# Editing an antibody Fv against an anti-sigma factor antagonist

The target was an anti-sigma factor antagonist from Verrucomicrobiota.

Target sequence: MQITKSEQGSWVVLTLVGKLDNTGAAELEAALLPLLTGGSVVLDFTEIEYVASSGFRALMVGLKQQTANQGRFVLAAMSEPVRRFFDIAGLGRVFKIVNTVQSVVDGGV

Starting Fv, with the heavy chain (HC) and light chain (LC) each numbered sequentially: VH: EVKLLESGGGLVKPGGSLKLSCTASGITISRSYMSWVRQIPEKRLEWVASIRTSGSTSYPDSVAGRFTISRDNVRNILYLQMSSLRSEDTALYYCARGVFFDYWGQGTLVTVSS VL: DIVMTQAAFSNPVTLGTSASISCRSTKSLLYDDGASSLYWYLQKPGQSPQLLIYQGSYRYSGVPNRFSSSGSGTDFTLRISRVEAEDVGVYYCAQKLERPYTFGGGTKLEIK

In silico complex, binder last:
Amino acid sequence: MQITKSEQGSWVVLTLVGKLDNTGAAELEAALLPLLTGGSVVLDFTEIEYVASSGFRALMVGLKQQTANQGRFVLAAMSEPVRRFFDIAGLGRVFKIVNTVQSVVDGGV
Amino acid sequence: EVKLLESGGGLVKPGGSLKLSCTASGITISRSYMSWVRQIPEKRLEWVASIRTSGSTSYPDSVAGRFTISRDNVRNILYLQMSSLRSEDTALYYCARGVFFDYWGQGTLVTVSS
Amino acid sequence: DIVMTQAAFSNPVTLGTSASISCRSTKSLLYDDGASSLYWYLQKPGQSPQLLIYQGSYRYSGVPNRFSSSGSGTDFTLRISRVEAEDVGVYYCAQKLERPYTFGGGTKLEIK
């Protein structure tokens, strides 16, 4: 899996490419760890192909830690097939999910 | 609603060139994973090109060096530049959206014949 | 390259009964969590392909639950319970585990 970090305004944007299987989830956790400091983090799901149980666990860690630090943790740009993974896992309402990264940067969150 | 429409197909001689276009509405091509998939006349489907949101491209060996996928982000158009065409390239060419190929156009026919 | 193999025709089925379409890959399509990078597309007569199933067993939006996919690794089956007239067409399996992405040759569903 490829993870690219960028900044847009006050937001750190992580662009995710590939699969959040066991290996991809470990890579995501490692990339998130230094960012879970109470700032604003958005994950771009445009090119995500799959999310396994371990991927959801990594995302839950991010949400939990940012909530504890009074930070923001937003998921963005999911296609309908990707949103389906969240719905089947029972997590469709756990995360803040928005249609575009730009809507977050423009202050919509 | 996502709509994809291919154009630019036609009859071309072996060794010739052709540029296909895919116009899109309901999506922004520059923010989408976009692909070309062809259907060889009997029924086979073959992936032939993809462009990522980053602009990074990929191709199978069968067309690498002969086909170039590109886009015009202002006009919201996806392209396939084909060169050194062979009879084996005769197919109906679709543009497809997303990493799942969940939207397809109607296709444009390319015939390579002497 | 991963080769995806399908029979060109299914056994003809009676409307309202079940149909099965097989697909084999030359390499395991498993992710490290046990799910498979397997896709099913339907091409109805005169239409473009449409996505039915992605990532092994997930139904695309609007696909009836009478469509299901099973199998693991290298052997996969699309099952259609209660076949309807509009299910006629060619069914393609595909893999997107690795490039080049590859499709099966298609299986035509026939009604008795």
């Amino acid at each position: 899996m490829q993870i690219t970090k960028s900044e847009q305004g006050s937001w750190v944007v992580l662009t995710l490419v590939g699969k959040l299987d066991n290996t991809g989830a470990a890579e995501l956790e490692a990339a998130l760890l230094p960012l879970l400091t109470g700032g604003s983090v958005v994950l771009d799901f445009t090119e995500i192909e799959y999310v396994a149980s371990s991927g959801f666990r990594a995302l839950m860690v991010g949400l939990k830690q940012q909530t504890a630090n009074q930070g923001r943790f937003v998921l963005a740009a999911m296609s309908e097939p990707v949103r389906r993974f969240f719905d089947i896992a029972g997590l469709g309402r756990v995360f803040k999910i928005v249609n575009t990264v730009q809507s977050v940067v423009d202050g919509g969150v | 609603e996502v709509k994809l429409l291919e154009s630019g197909g036609g009859l071309v001689k072996p060794g010739g060139s052709l540029k296909l276009s895919c116009t899109a509405s309901g999506i922004t091509i520059s923010r989408s994973y976009m692909s070309w998939v062809r259907q060889i006349p009997e029924k086979r489907l073959e992936w032939v090109a993809s462009i990522r949101t980053s602009g990074s491209t990929s191709y199978p060996d069968s067309v690498a060096g002969r086909f170039t996928i590109s886009r015009d982000n202002v006009r919201n158009i996806l392209y396939l530049q084909m060169s050194s065409l062979r009879s084996e390239d005769t197919a109906l060419y679709y543009c497809a959206r997303g990493v799942f190929f969940d939207y397809w156009g109607q296709g444009t026919l390319v015939t390579v014949s002497s | 390259d991963i080769v995806m193999t399908q029979a060109a025709f299914s056994n003809p089925v009676t409307l309202g009964t079940s149909a099965s379409i097989s697909c084999r890959s030359t390499k395991s399509l498993l992710y490290d969590d046990g799910a498979s990078s397997l896709y099913w597309y339907l091409q109805k007569p005169g239409q473009s392909p449409q996505l039915l199933i992605y990532q092994g067993s997930y139904r695309y939006s609007g696909v009836p639950n009478r469509f299901s996919s099973s199998g693991s690794g290298t052997d996969f089956t699309l099952r259609i319970s209660r076949v309807e007239a509009e299910d006629v067409g060619v069914y393609y399996c595909a893999q997107k585990l690795e490039r080049p992405y590859t499709f099966g040759g298609g299986t035509k569903l026939e009604i008795k």

All structures and effects on binding here were computed rather than measured, and reflect how a prediction model judged the interface.

## Around target Y50, E49 and P81

The first design carried LC A35→F, in CDR-L1, where the alanine rested against target Y50. Predicted binding suffered badly. The Fv could no longer be placed reliably on the target, so there were no new contacts to inspect. Most likely, a phenyl ring did not fit where a methyl group already reached the tyrosine.

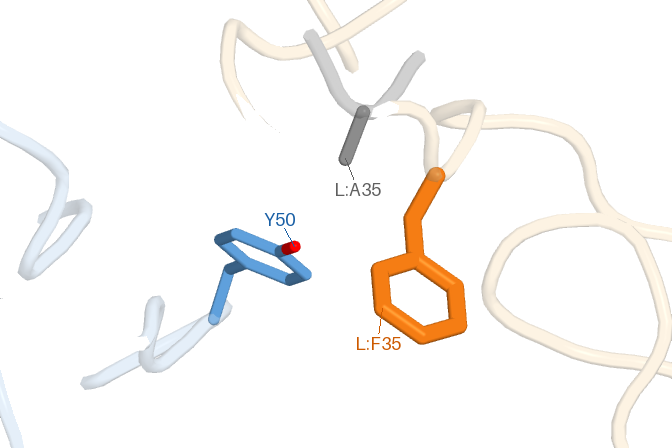
LC A35→F beside target Y50, with the old side chain in gray, the new one in orange and the target in blue. In every panel, a dashed line is a polar contact in that particular model; some don't hold up in repeat predictions, and the text doesn't count them.

HC V99→Y changed a CDR-H3 valine that lay against target E47 and E49. With this edit, the binder was predicted to bind much less tightly. No dependable arrangement of the complex emerged. The space beside these glutamates may have suited a short, branched side chain and been too shallow for tyrosine.

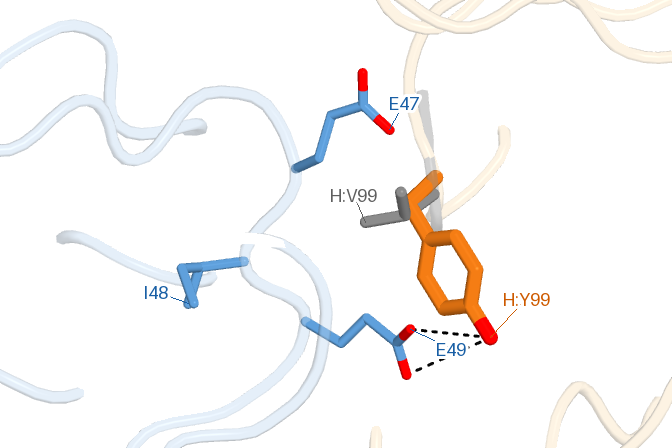
HC V99→Y with target E47, I48 and E49.

Next door, HC F100→H replaced a ring that touched target E49, P81 and V82. The variant showed a large loss of predicted affinity, and its docking was uncertain. Proline and valine offer a nonpolar surface, which the smaller, more polar histidine probably covered poorly while costing more to strip of water.

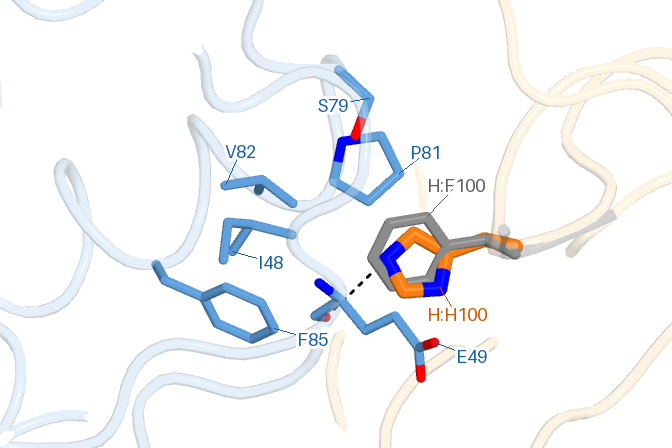
HC F100→H among target E49, P81, V82 and F85.

LC Y54→F removed the hydroxyl from a framework tyrosine that hydrogen-bonded to the backbone of target P81 and leaned on P81, R84 and F85. Modelled binding suffered severely. The phenylalanine kept the same packing partners, but the hydrogen bond was gone. That suggests the hydroxyl mattered in its own right, perhaps by satisfying a backbone carbonyl partly buried in the complex.

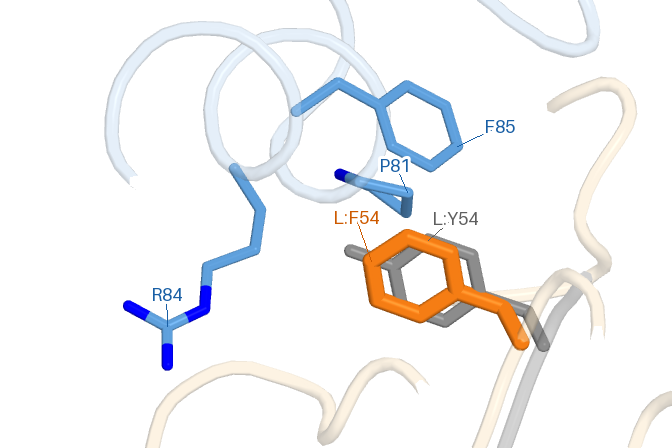
LC Y54→F against target P81, R84 and F85.

LC A35→G took away the methyl group that met target Y50. With glycine, the binder was predicted to bind more tightly, and this design replaced the starting Fv as the baseline. The glycine only grazed Y50. Taken with the phenylalanine result, this suggests a crowded spot, where less bulk or a more flexible backbone let the loop settle against the target.

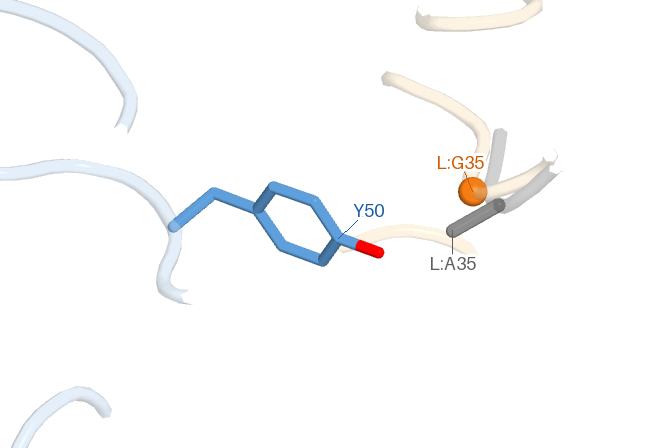
LC A35→G beside target Y50.

## CDR-H2 and the light-chain loops

The next design combined HC R31→I/S54→T with LC D32→N/D33→R. HC R31 had only brushed target T46 and Q102, as HC S54 had target E47. LC D32 hydrogen-bonded to target N22 and T23 while lying against the like-charged D21. LC D33 touched target D21, Y50 and A52 and hydrogen-bonded to Y50.

The result was a large drop in predicted affinity, with no trustworthy structure of the complex. The aspartates had been the more engaged residues, which makes their replacement the natural suspect, but no single edit can be blamed.

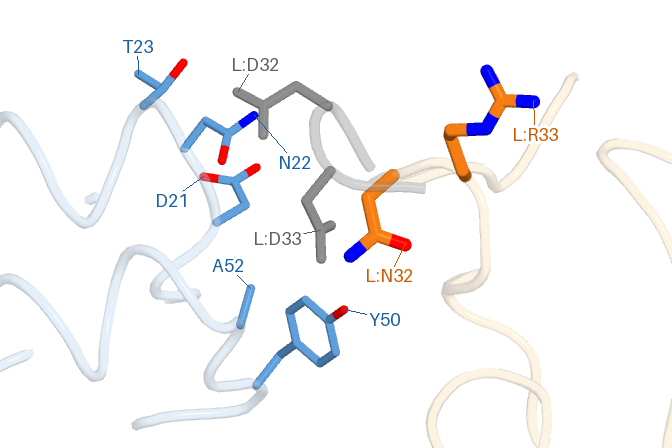
LC D32→N/D33→R laid onto the earlier design's pose, near target D21, N22, T23, Y50 and A52.

HC S56→E lengthened a CDR-H2 residue that had no lasting contact with the target. Predicted binding improved, and the edit joined LC G35 in the baseline. The glutamate just reached target Q2. A longer polar side chain might help at the rim, but so faint a contact does not explain the gain.

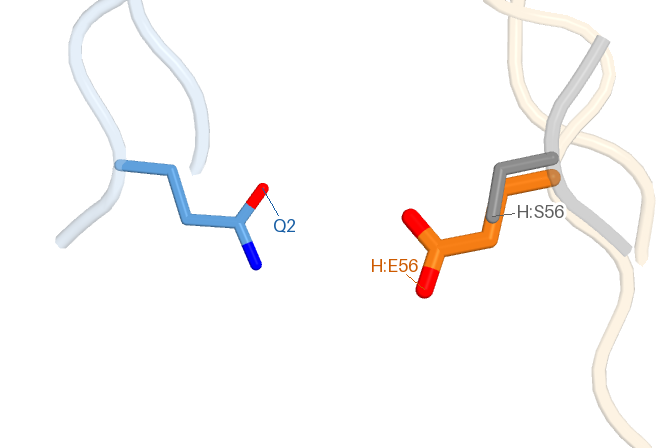
HC S56→E near target Q2.

HC E56→D was then tried with LC Y31→S/Y54→H/R59→L. HC E56 skimmed target Q2, and LC Y31 lay against target K19 and Y50. LC Y54 hydrogen-bonded to target P81 and touched F85, while the backbone of LC R59 bonded to target R84.

With these edits, the binder was expected to bind far less tightly, and the model could not settle on a binding mode. Replacing both tyrosines plausibly removed important packing and the bond to P81, although the individual effects could not be separated.

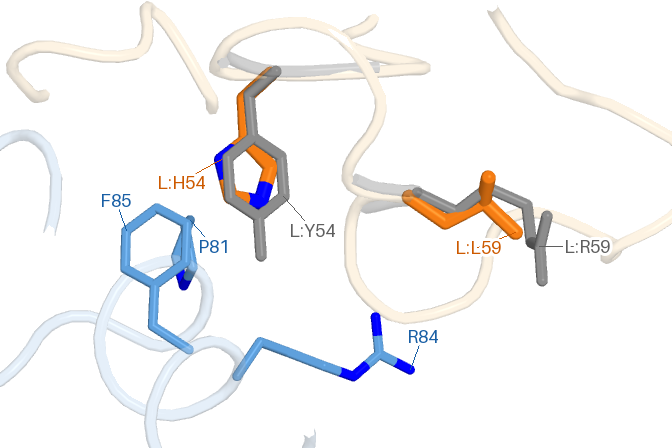
LC Y54→H/R59→L laid onto the earlier design's pose, with target P81, R84 and F85.

## The acidic pair E47 and E49 and its surroundings

HC R52→Y replaced a CDR-H2 arginine that lay against target E47 and formed a salt bridge with it. The variant lost predicted affinity and was set aside. The tyrosine contacted target V17 and E47, and the backbones of LC K96 and L97 gained hydrogen bonds to target K19. These additions apparently did not make up for depriving E47 of its positive partner.

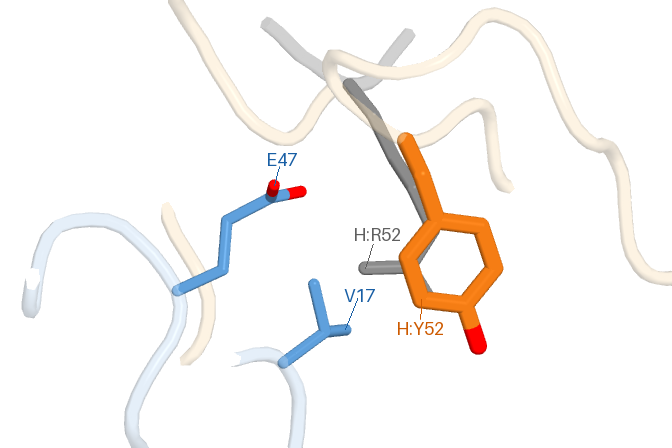
HC R52→Y with target V17 and E47.

The same edit returned in HC Y33→R/R52→Y with LC Y58→F/L97→W. In the baseline, HC Y33 of CDR-H1 touched target E47, and HC R52 made its salt bridge there. LC Y58 of CDR-L2 sat on target F85 and I88, while LC L97 of CDR-L3 had no consistent partner. For this combination, computed binding improved, and all four edits entered the baseline.

HC R33 now formed salt bridges with target E47 and E49, and HC Y52 covered V17 and E47. LC F58 touched target R84 as well as F85 and I88, and the backbones of LC K96 and W97 bonded to target K19. Elsewhere, HC F100 reached target F85. LC D32 moved away from target D21, gave up its backbone bond to N22 and gained a hydrogen bond to target S54.

Since HC Y52 alone had been unfavorable, a reasonable reading is that HC R33 took over the charge pairing and left the tyrosine free to add packing. The light-chain edits may also have contributed, as neither was tested alone.

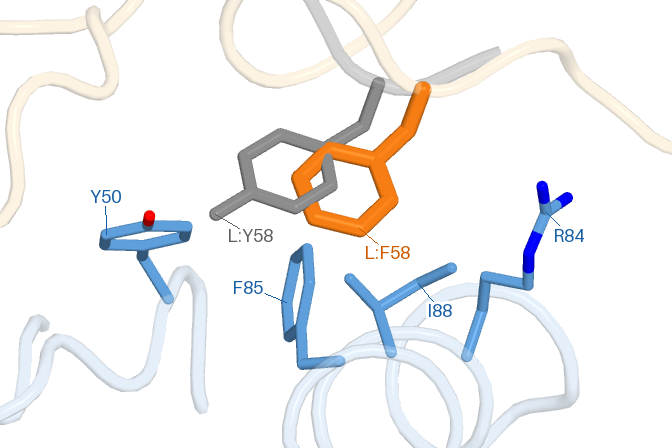
LC Y58→F with target Y50, R84, F85 and I88.

LC Y101→K changed a CDR-L3 tyrosine that made only glancing contact with target E49. With lysine, the binder was predicted to bind less tightly. The new side chain found no stable partner on the target, so placing a positive charge near the glutamates was not enough to make a salt bridge. The ring may have supported the neighboring loops, but the target contacts leave the cause open.

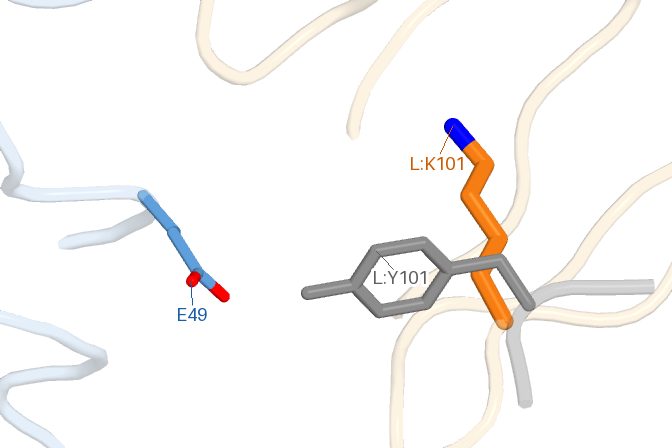
LC Y101→K near target E49.

HC R33→E came together with LC S37→G/Y54→W/S61→F. HC R33 had paired with target E47 and E49, and LC Y54 had bonded to target P81 and touched F85. LC S37 and S61 only skirted target K19 and E80, respectively.

Predicted affinity fell steeply, and no reliable pose remained. A glutamate facing the acidic pair would be repelled, and tryptophan is bulkier than tyrosine and lacks its hydroxyl. Either could account for the loss, and the serine edits cannot be cleared.

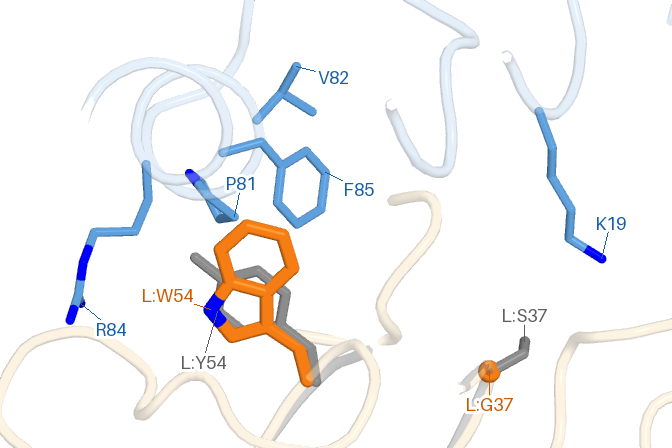
LC S37→G/Y54→W laid onto the earlier design's pose, with target K19, P81, V82, R84 and F85.

## CDR-L1 against target K19, N22 and Y50

LC D32→Y replaced an aspartate that touched target N22 and hydrogen-bonded to target S54. Here modelled binding suffered greatly. The tyrosine still met N22 but made no bond to S54, and the backbone bond from LC R59 to target R84 also disappeared. This polar corner seemed to need a short hydrogen-bond acceptor, and the ring may have shifted the light chain.

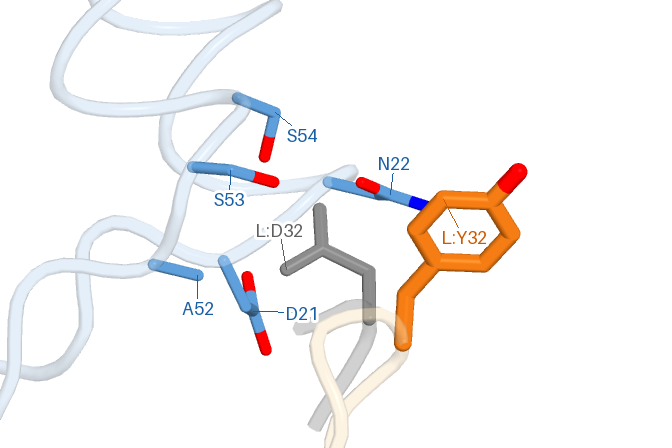
LC D32→Y among target D21, N22, A52, S53 and S54.

LC D33→T altered the adjacent aspartate, which lay against target Y50 and A52 and hydrogen-bonded to Y50 and the backbone of S53. With threonine, the binder was predicted to hold the target far less tightly.

The threonine retained only the A52 contact. The backbone of LC G34 picked up a bond to Y50, but LC D32 lost target S54, LC R59 lost its bond to target R84, and HC F100 left target F85. A short, branched alcohol probably could not reach both Y50 and the backbone as the aspartate had, and the disturbance seemed to spread.

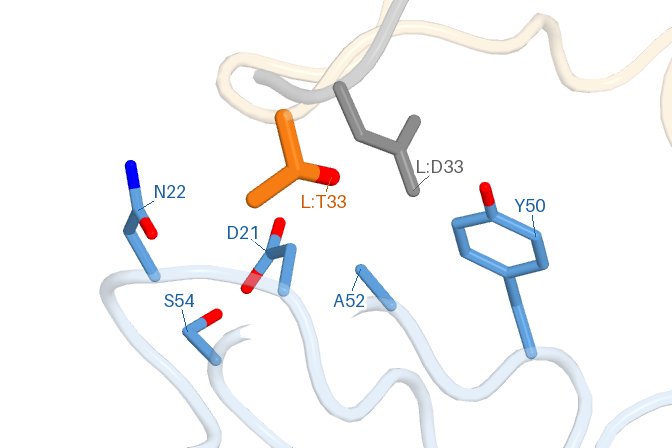
LC D33→T, with the old binder laid onto the new pose, near target D21, N22, Y50, A52 and S54.

LC Y31→M put a flexible chain in place of the ring resting on target K19 and Y50. This variant took a large loss in predicted affinity. Methionine touched the same residues, yet LC D32 moved back against the like-charged target D21. HC Y52 lost target V17, HC F100 lost target F85, and HC T53 shifted its packing from target E47 to T46. The flat, rigid tyrosine may have helped set the angle of the whole Fv.

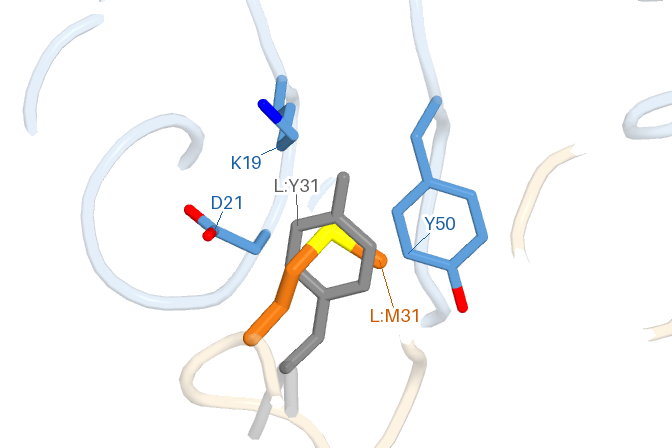
LC Y31→M, with the old binder laid onto the new pose, beside target K19, D21 and Y50.

LC Y31→L replaced the same ring on target K19 and Y50 with a branched side chain. Predicted binding suffered, though less than with methionine. Leucine also kept both neighbors, but again LC D32 approached target D21 and HC F100 left target F85. The hydrogen bonds from LC D32 to target S54 and from LC D33 to target Y50 were lost too. Nonpolar contact alone apparently could not hold the loop as tyrosine did.

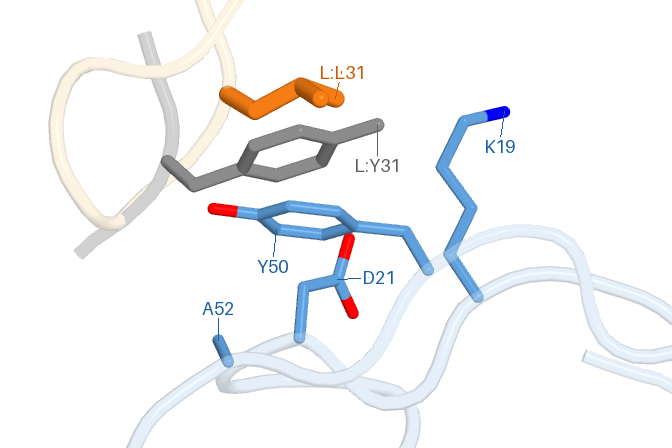
LC Y31→L with target K19, D21, Y50 and A52.

## CDR-H3 and CDR-L2

HC V99→H revisited the valine lying on target E47 and E49. With histidine, the binder was expected to bind less tightly. The ring kept E49 but lost E47, while HC R33 added packing against E49. As with tyrosine, a ring seemed to fit here less well than valine, and histidine, mostly uncharged at neutral pH, supplied no salt bridge.

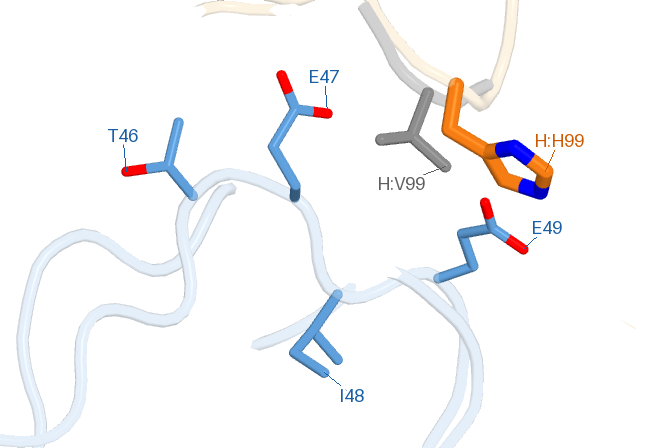
HC V99→H with target T46, E47, I48 and E49.

LC Y60→W enlarged a CDR-L2 ring that sat on target P81. Predicted affinity was about level, and the baseline kept its tyrosine. Tryptophan covered the same proline, while HC R33 and LC D32 gained hydrogen bonds to the backbones of target E47 and S53, respectively, with no clear benefit. Either aromatic face was probably adequate here.

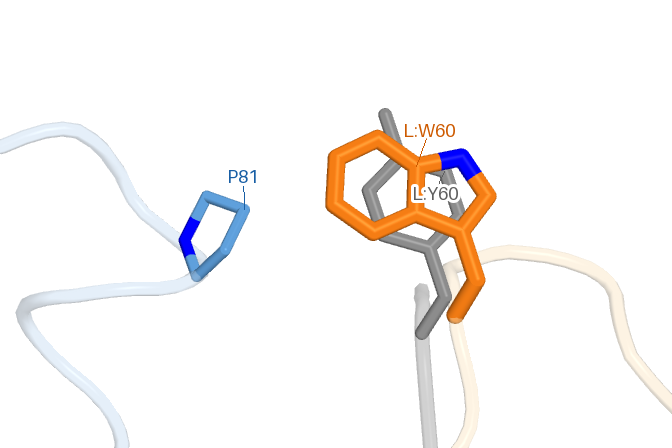
LC Y60→W against target P81.

## The interface as a whole

The best design carried HC Y33→R/R52→Y/S56→E and LC A35→G/Y58→F/L97→W, and its predicted binding was far better than that of the starting Fv.

Final sequence: VH: EVKLLESGGGLVKPGGSLKLSCTASGITISRSRMSWVRQIPEKRLEWVASIYTSGETSYPDSVAGRFTISRDNVRNILYLQMSSLRSEDTALYYCARGVFFDYWGQGTLVTVSS VL: DIVMTQAAFSNPVTLGTSASISCRSTKSLLYDDGGSSLYWYLQKPGQSPQLLIYQGSFRYSGVPNRFSSSGSGTDFTLRISRVEAEDVGVYYCAQKWERPYTFGGGTKLEIK

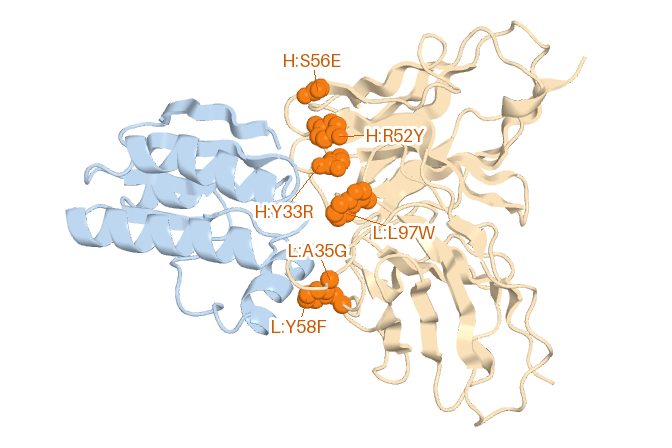
The final complex, with the target in pale blue, the binder in pale orange and the side chains that differ from the start as orange spheres.

The predictions favored a well-placed positive charge against target E47 and E49, supplied in the best design by HC R33, with compact HC V99 alongside. Tyrosine at HC 52 was favored only in the combination that provided this replacement arginine.

Over the target helix bearing P81, V82, F85 and I88, they favored aromatic side chains: HC F100, LC F58, tyrosine or tryptophan at LC 60, and LC Y54 with its hydroxyl bonded to the backbone. Around target Y50, they favored tyrosine at LC 31, hydrogen-bonding aspartates at LC 32 and 33, and glycine at LC 35. Glutamate at HC 56 and tyrosine at LC 101 were also preferred, for reasons the contacts did not reveal.

The predictions argued against rings at HC 99, LC 32 or LC 35, a polar ring at HC 100, aliphatic substitutes for LC Y31, and leaving the acidic pair without a countercharge. They also disfavored edits that kept a residue touching the target but gave up its hydrogen bond, even when the difference was a single hydroxyl.